Q: What chemical problem does this site pose?

A: The target, bacterial DNA-3-methyladenine glycosylase II, offers a mostly helical patch where leucines lie among lysines, an arginine and a glutamate. A binder has to cover greasy side chains while accommodating the charges beside them. Every structure and change in binding discussed here is a computational prediction, not an observation.

Q: Here is the target: MKDKILKFEKKEFHSICNQLFQKDRGLHSIFIKHGYPPFWSRKPNFETLVHIILEQQVSLASAKAALAKLKNKIGSVTAPKILLLSDIELRECYFSRQKTSYVRDLAKFVLSKRLLTIA

And here is the starting nanobody: QVQLVESGGGLVQAGGSLRLSCAASRRISSFKLMAWFRQAPGKEREFVAKILIEYAITTYGDSVKGRFTISRDKGKNTVYLQMDSLKPEDTAVYYCAATKEPGTDVSPSAFDYWGQGTQVTVSS

Co-folded model of the target and the binder:
């Protein structure tokens, strides 16, 4: 299977966020804080959602370092690549257990949407 | 006790195709990753391909990308390696491997269970 960087159309991005919000109140709180003016200045792709998750409960500098560590490990940040990472590998990228759970749930959700369109 | 048994090896002309099978003595859904490795005479065991069983997410070694396809059939407890456009440098013993943890490490040490191997010989 070919690795792809997922991009979302603006309408599709809102639908994904709304469905995630129904599944997880923690993610709901995160994305409401960041889904308004500053969030709209960011590219609406999978990497942005991961970055927003990483920004929780830490400094922006710490989150940026974690994202950089992740990108050094896997290159492009995609749902398939996230699901291939072990607990240890994600911890080495400064992921907490909760952020690991959120990012895996996000990746599983995004992948299921792609599987419906990729046959 | 886990057993992995490879089959489908043999002699084939360059440009030809072979399909390897790896039958597991347990349900393959009990593993996270299954993989193919190969070892040519005098060389170290080389990563060929792996598959994350639950999602069918695949990874390939650079030398086989675009020519080989790993797949799985949960119902038959089998992982396959479809090898197309075979070259003499693909000549090796091919091994099936498995582990219960995901990860990006493609070294042999990342895999806990191994088959005995099946010979693939590609003639010019």
């Amino acid at each position: 299977m070919k690795d792809k960087i997922l991009k979302f159309e603006k309408k599709e991005f809102h639908s994904i966020c709304n469905q995630l919000f129904q599944k997880d109140r923690g993610l709901h709180s995160i994305f409401i804080k960041h889904g308004y003016p500053p969030f709209w200045s960011r590219k609406p792709n999978f990497e942005t959602l991961v970055h927003i998750i990483l920004e929780q409960q830490v400094s922006l500098a710490s989150a940026k370092a974690a994202l950089a560590k992740l990108k050094n490990k896997i290159g492009s940040v995609t749902a398939p690549k996230i699901l291939l990472l072990s607990d240890i590998e994600l911890r080495e990228c400064y992921f907490s257990r909760q952020k690991t759970s959120y990012v895996r749930d996000l990746a599983k959700f995004v992948l299921s949407k792609r599987l419906l369109t990729i046959a | 006790q886990v057993q992995l048994v490879e089959s489908g090896g043999g002699l084939v002309q360059a440009g030809g195709s072979l399909r390897l099978s790896c039958a597991a003595s347990r349900r393959i859904s009990s593993f996270k990753l299954m993989a193919w490795f190969r070892q040519a005479p005098g060389k170290e065991r080389e990563f060929v391909a792996k598959i994350l069983i639950e999602y069918a997410i695949t990874t390939y070694g650079d030398s086989v990308k675009g020519r080989f396809t790993i797949s799985r059939d949960k119902g038959k407890n089998t992982v396959y390696l479809q090898m197309d456009s075979l070259k003499p440098e693909d000549t090796a013993v091919y091994y099936c491997a498995a582990t219960k943890e995901p990860g990006t490490d493609v070294s042999p040490s990342a895999f806990d269970y191994w088959g005995q191997g099946t010979q693939v010989t590609v003639s010019s």

With each chain numbered sequentially, where do they meet?

A: The binder's CDR2 residues Leu52, Tyr55 and Ile57 together cover the target's Pro80, Leu83, Leu84, Lys108 and Leu111. In CDR3, Gly103 makes a backbone-to-backbone hydrogen bond with the target's Leu84, and Thr104 hydrogen-bonds to its Glu89.

Q: Each round mutates the binder's best design so far, the incumbent. What does Ile57Val/Thr104Trp/Asp105Ser do?

A: It outperforms the start in silico and becomes the incumbent. Where threonine touched only Glu89, Trp104 spreads over the target's Lys73, Ile74, Lys81, Leu84 and Leu85, keeping the backbone bond to Glu89 and adding one to Leu84. Val57 loses Leu83 and Leu111, Leu52 loses Leu84, and Ser105 grazes Glu89 as aspartate did. Burial of the large ring plausibly helps, though the mutations are not separated.

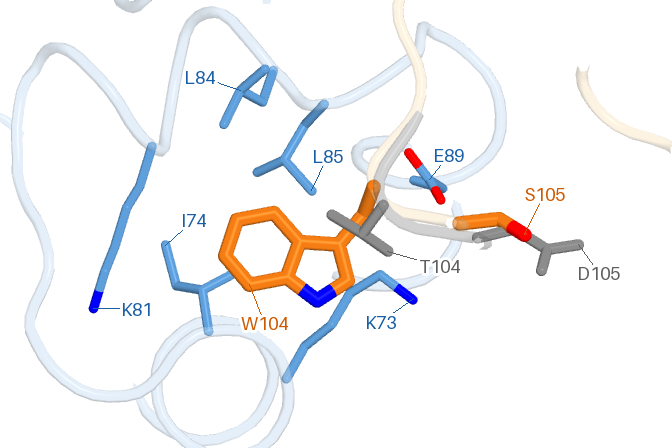
Thr104Trp and Asp105Ser near the target's Lys73, Ile74, Lys81, Leu84, Leu85 and Glu89, with old side chains gray, new ones orange and target residues blue. Here and below, any dashes link polar atoms that lie close in one sampled model; only those that persist from model to model count as bonds in the text.

Q: What about Val57Ile/Thr59Val in CDR2?

A: This pair outperforms the incumbent in silico and is carried forward. Restored Ile57 regains the target's Leu83, while Val59 rests against Leu84, which threonine only brushed. Replacing a hydroxyl with a methyl probably suits that leucine neighbor.

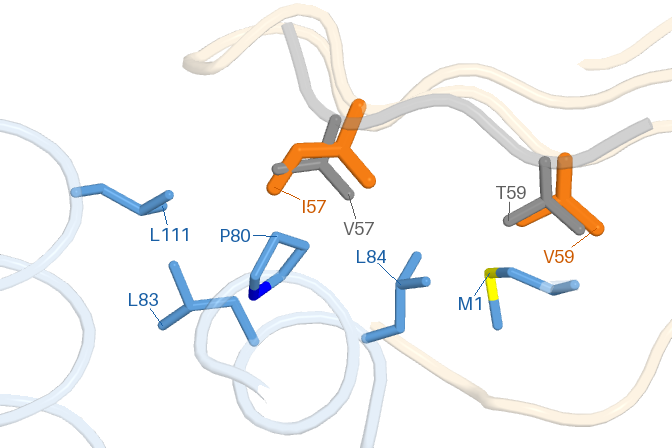
Val57Ile and Thr59Val beside the target's Pro80, Leu83, Leu84 and Leu111.

Q: And Tyr55Arg?

A: It underperforms in silico and is dropped. Tyrosine lay against the target's Leu83, whereas arginine lies against Lys108. Giving up a hydrophobic contact to approach another positive side chain is probably a poor exchange.

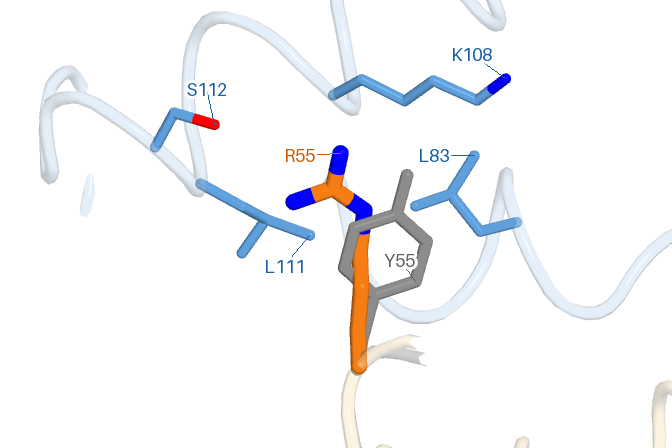
Tyr55Arg with the target's Leu83, Lys108 and Leu111.

Q: How does Gly103Asp fare in CDR3?

A: In silico it underperforms by a wide margin. Glycine bonded to the backbone of the target's Leu84, but the variant cannot be placed reliably. Repulsion from nearby Glu89 is one possible cause.

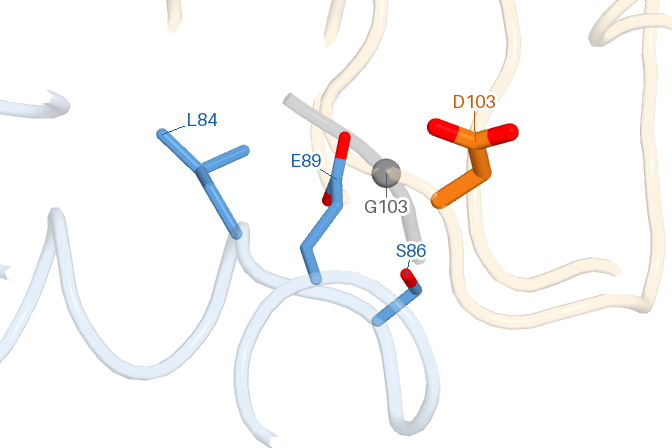
Gly103Asp laid onto the earlier design's pose, near the target's Leu84, Ser86 and Glu89.

Q: What happens with Ile57Val alone?

A: It ties in silico, so Ile57 stays. Valine keeps the target's Pro80 and Leu84 and loses Leu83 at no evident cost. Since this variant still carries Val59, the gain in the second round appears to come from Thr59Val.

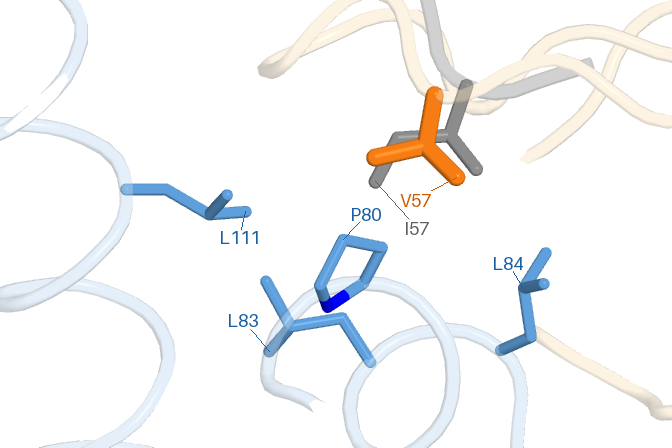
Ile57Val beside the target's Pro80, Leu83, Leu84 and Leu111.

Q: And Leu52Ile/Thr58Arg/Gly103Asp?

A: The combination underperforms badly in silico. Leu52 had touched the target's Leu83 and Thr58 had no stable partner, but now no dependable binding arrangement emerges. Gly103Asp does this by itself, so little can be said about the other mutations.

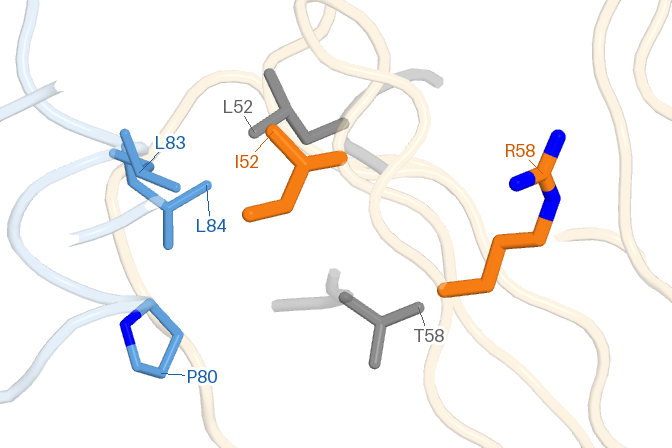
Leu52Ile and Thr58Arg with the target's Pro80, Leu83 and Leu84.

Q: What about Leu33His/Trp104Ser, which involves CDR1 too?

A: It heavily underperforms the incumbent in silico. His33 skims the target's Leu84 just as leucine did. Ser104 hydrogen-bonds to Glu89 but leaves the whole tryptophan patch, and Gly103 loses its bond to Leu84. Leu52 picks up Leu84, and the binder's Pro102 shifts from Leu85 to Ser86. The missing ring is the likelier cause, as a small polar group cannot cover that surface.

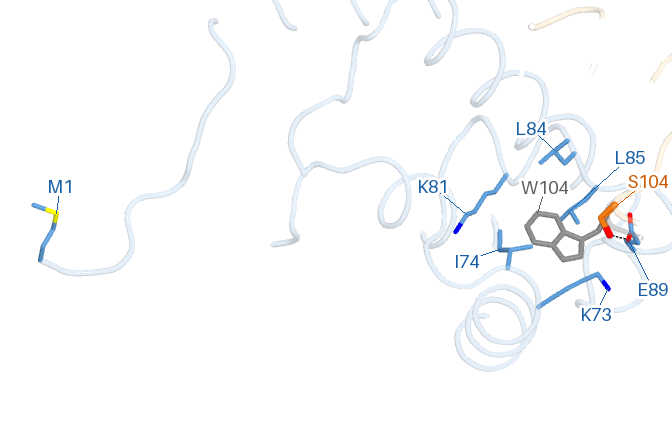
Trp104Ser facing the target's Lys73, Ile74, Lys81, Leu84, Leu85 and Glu89.

Q: How does Gly103Glu/Trp104Ser compare?

A: It underperforms severely in silico, leaving the pose uncertain. It removes the ring and adds an acid near the target's Glu89, at the positions that bonded to Leu84's backbone. Either change could be responsible.

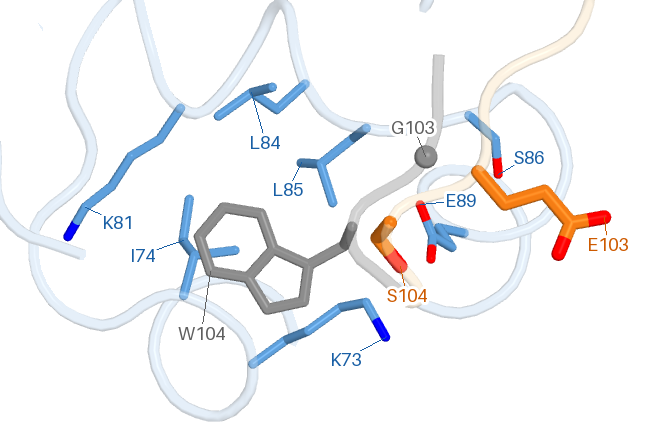
Gly103Glu and Trp104Ser laid onto the earlier design's pose, near the target's Ile74, Leu84, Leu85 and Glu89.

Q: And Gly103Asp/Ser105Glu?

A: In silico, this pair greatly underperforms, with no trustworthy placement. Ser105 sat at the edge of the target's Glu89, so both new acids could face a like charge, although Gly103Asp alone is enough to explain the result.

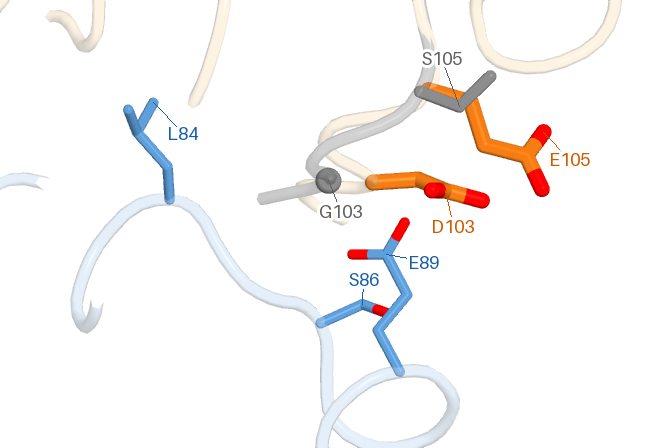
Gly103Asp and Ser105Glu laid onto the earlier design's pose, by the target's Leu84, Ser86 and Glu89.

Q: What does Leu52Asp/Trp104Phe do?

A: It underperforms sharply in silico. Phe104 retains tryptophan's backbone bonds and its packing partners except the target's Lys73. Asp52 abandons Leu83 and hardly reaches Leu84, Val59 loses Leu84, and Pro102 moves from Leu85 to Ser86. A carboxylate beside leucines may be the greater burden, but the smaller ring could also contribute.

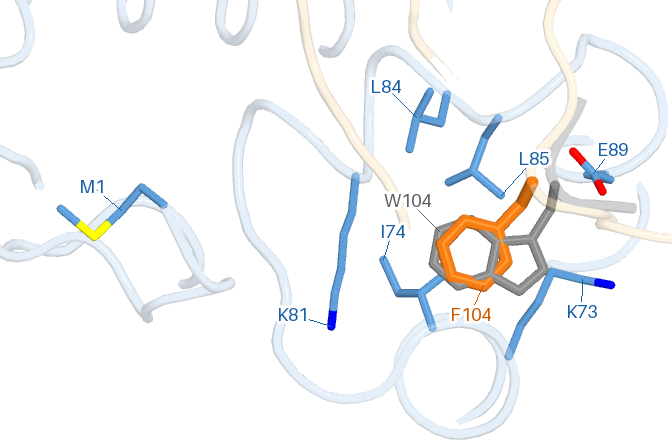
Trp104Phe with the target's Lys73, Ile74, Lys81, Leu84 and Leu85.

Q: What about Tyr55Asp/Gly103Ala/Ser105Gly?

A: This variant underperforms by a long way in silico and finds no reliable pose. It removes the ring that touched the target's Leu83 and alters CDR3 beside Leu84 and Glu89. Without new contacts to compare, the causes cannot be separated.

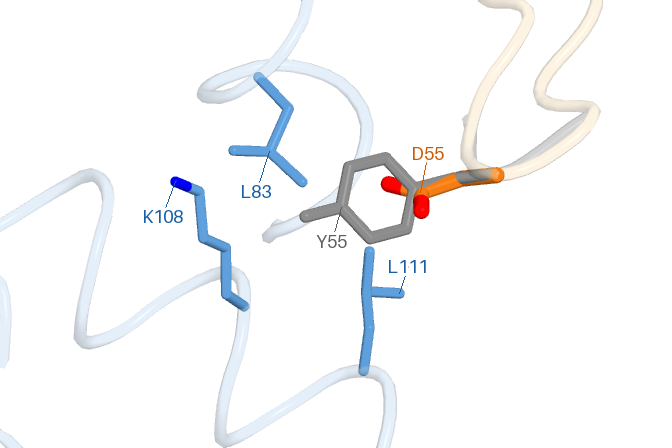
Tyr55Asp laid onto the earlier design's pose, near the target's Leu83, Lys108 and Leu111.

Q: And Gly103Arg/Trp104Met?

A: In silico it underperforms drastically, and its position on the target is unresolved. Arginine could in principle pair with the target's Glu89, and methionine is hydrophobic, but a flexible chain may be a poor substitute for tryptophan's broad face.

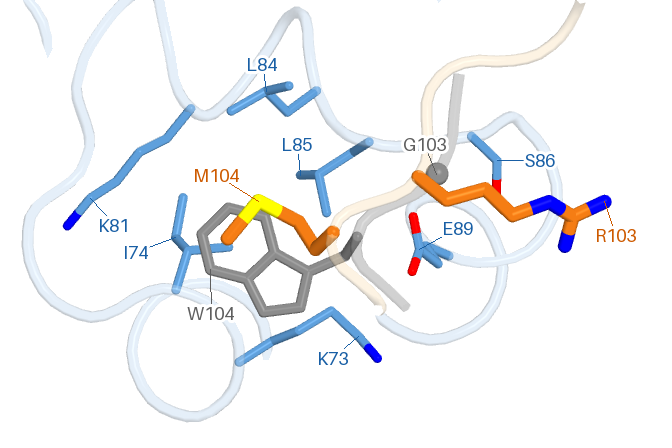
Gly103Arg and Trp104Met with the target's Ile74, Leu84, Leu85 and Glu89.

Q: How does Gly103Lys/Trp104Asn fare?

A: It strongly underperforms in silico, again without a credible pose. Polar asparagine seems ill suited to the target's Ile74 and leucines. Because tryptophan is also removed, neither this round nor the previous one isolates a positive charge at binder position 103.

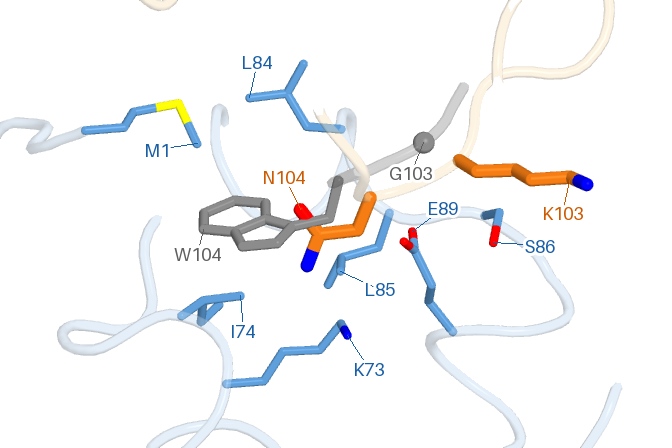
Gly103Lys and Trp104Asn laid onto the earlier design's pose, near the target's Lys73, Ile74, Leu84, Leu85 and Glu89.

Q: What about Val59Phe/Trp104Arg?

A: The pair underperforms substantially in silico. The binder's new arginine hydrogen-bonds to the backbone of the target's Lys73, but sits near that lysine's charge and loses Ile74, Lys81 and the bond to Leu84. Phe59 still touches Leu84, joined by the binder's Leu33, Lys50 and Leu52, while Ile57 loses Leu83 and Leu84. Repulsion and rearranged packing may both contribute.

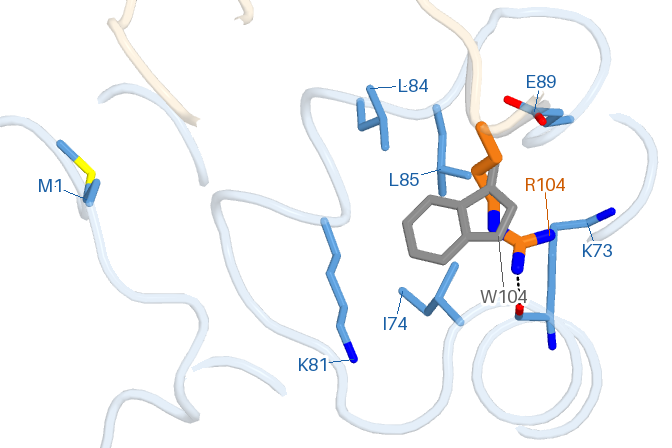
Trp104Arg facing the target's Lys73, Ile74, Lys81, Leu84, Leu85 and Glu89.

Q: And Gly103Tyr?

A: It is about level with the incumbent in silico, so glycine stays. Tyrosine preserves the backbone bond to the target's Leu84 and leans on Glu89. There is evidently room for a large neutral side chain, so bulk alone cannot explain the earlier results here.

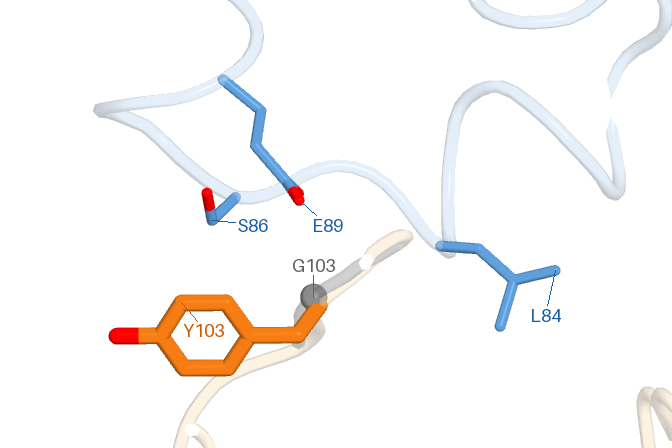
Gly103Tyr beside the target's Leu84, Ser86 and Glu89.

Q: What does Pro102Arg do in CDR3?

A: It outperforms the incumbent in silico and replaces it. Proline touched the target's Leu85. Arginine keeps that contact, reaches the target's Ser86 and Arg104, and hydrogen-bonds to the backbone of Leu83. The added bond and packing apparently outweigh having two arginines close together.

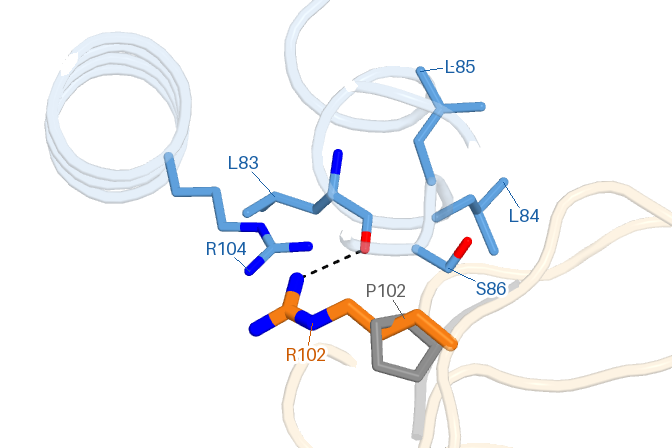
Pro102Arg with the target's Leu83, Leu84, Leu85, Ser86 and Arg104.

Q: And Tyr55Phe/Ile57Arg?

A: In silico it underperforms by a large margin. Phe55 keeps the target's Leu83 and Lys108, both touched by tyrosine in this incumbent, and adds Leu111. Arg57 retains only Pro80, losing Leu83, Leu84 and Leu111. That makes the charged side chain the likelier cause, though neither mutation is tested alone.

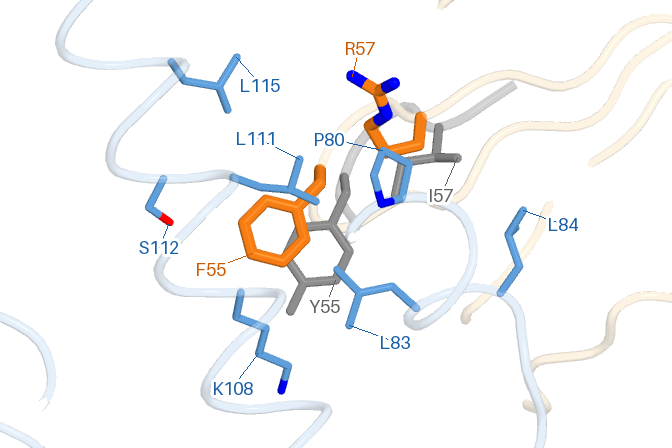
Tyr55Phe and Ile57Arg near the target's Pro80, Leu83, Leu84, Lys108 and Leu111.

Q: Which design is best overall?

A: The one carrying Thr59Val/Pro102Arg/Thr104Trp/Asp105Ser, which far outperforms the start in silico and has a confidently modelled interface.

Its sequence is: QVQLVESGGGLVQAGGSLRLSCAASRRISSFKLMAWFRQAPGKEREFVAKILIEYAITVYGDSVKGRFTISRDKGKNTVYLQMDSLKPEDTAVYYCAATKERGWSVSPSAFDYWGQGTQVTVSS

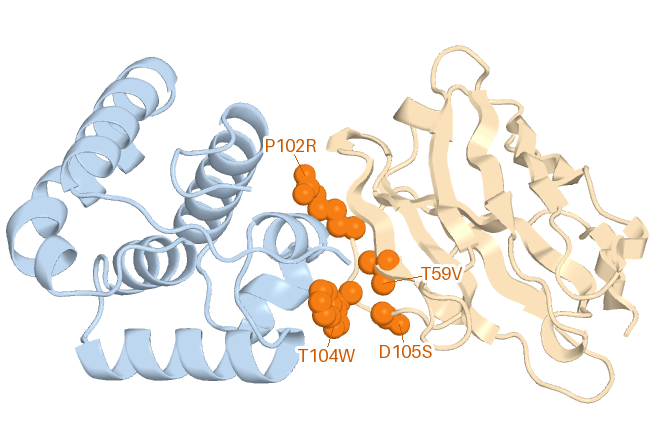
The whole final complex, with the target pale blue, the binder pale orange and side chains that differ from the start as orange spheres.

Q: What does this target want from a binder?

A: The predictions favor hydrophobic cover around the target's Leu83 and Leu84, secured by hydrogen bonds to their backbone. In CDR2, that means Leu52, a ring such as Tyr55, isoleucine or valine at 57, and valine over threonine at 59. In CDR3, they favor Arg102 bonding to Leu83, glycine or tyrosine at 103 bonding to Leu84, and Trp104 lying across the patch from Lys73 and Ile74 to Leu85.

They disfavor the binder mutations Tyr55Arg and, especially, Gly103Asp. Charges at 52 or 57 and replacements for Trp104 also look best avoided, though that evidence comes only from combined mutations.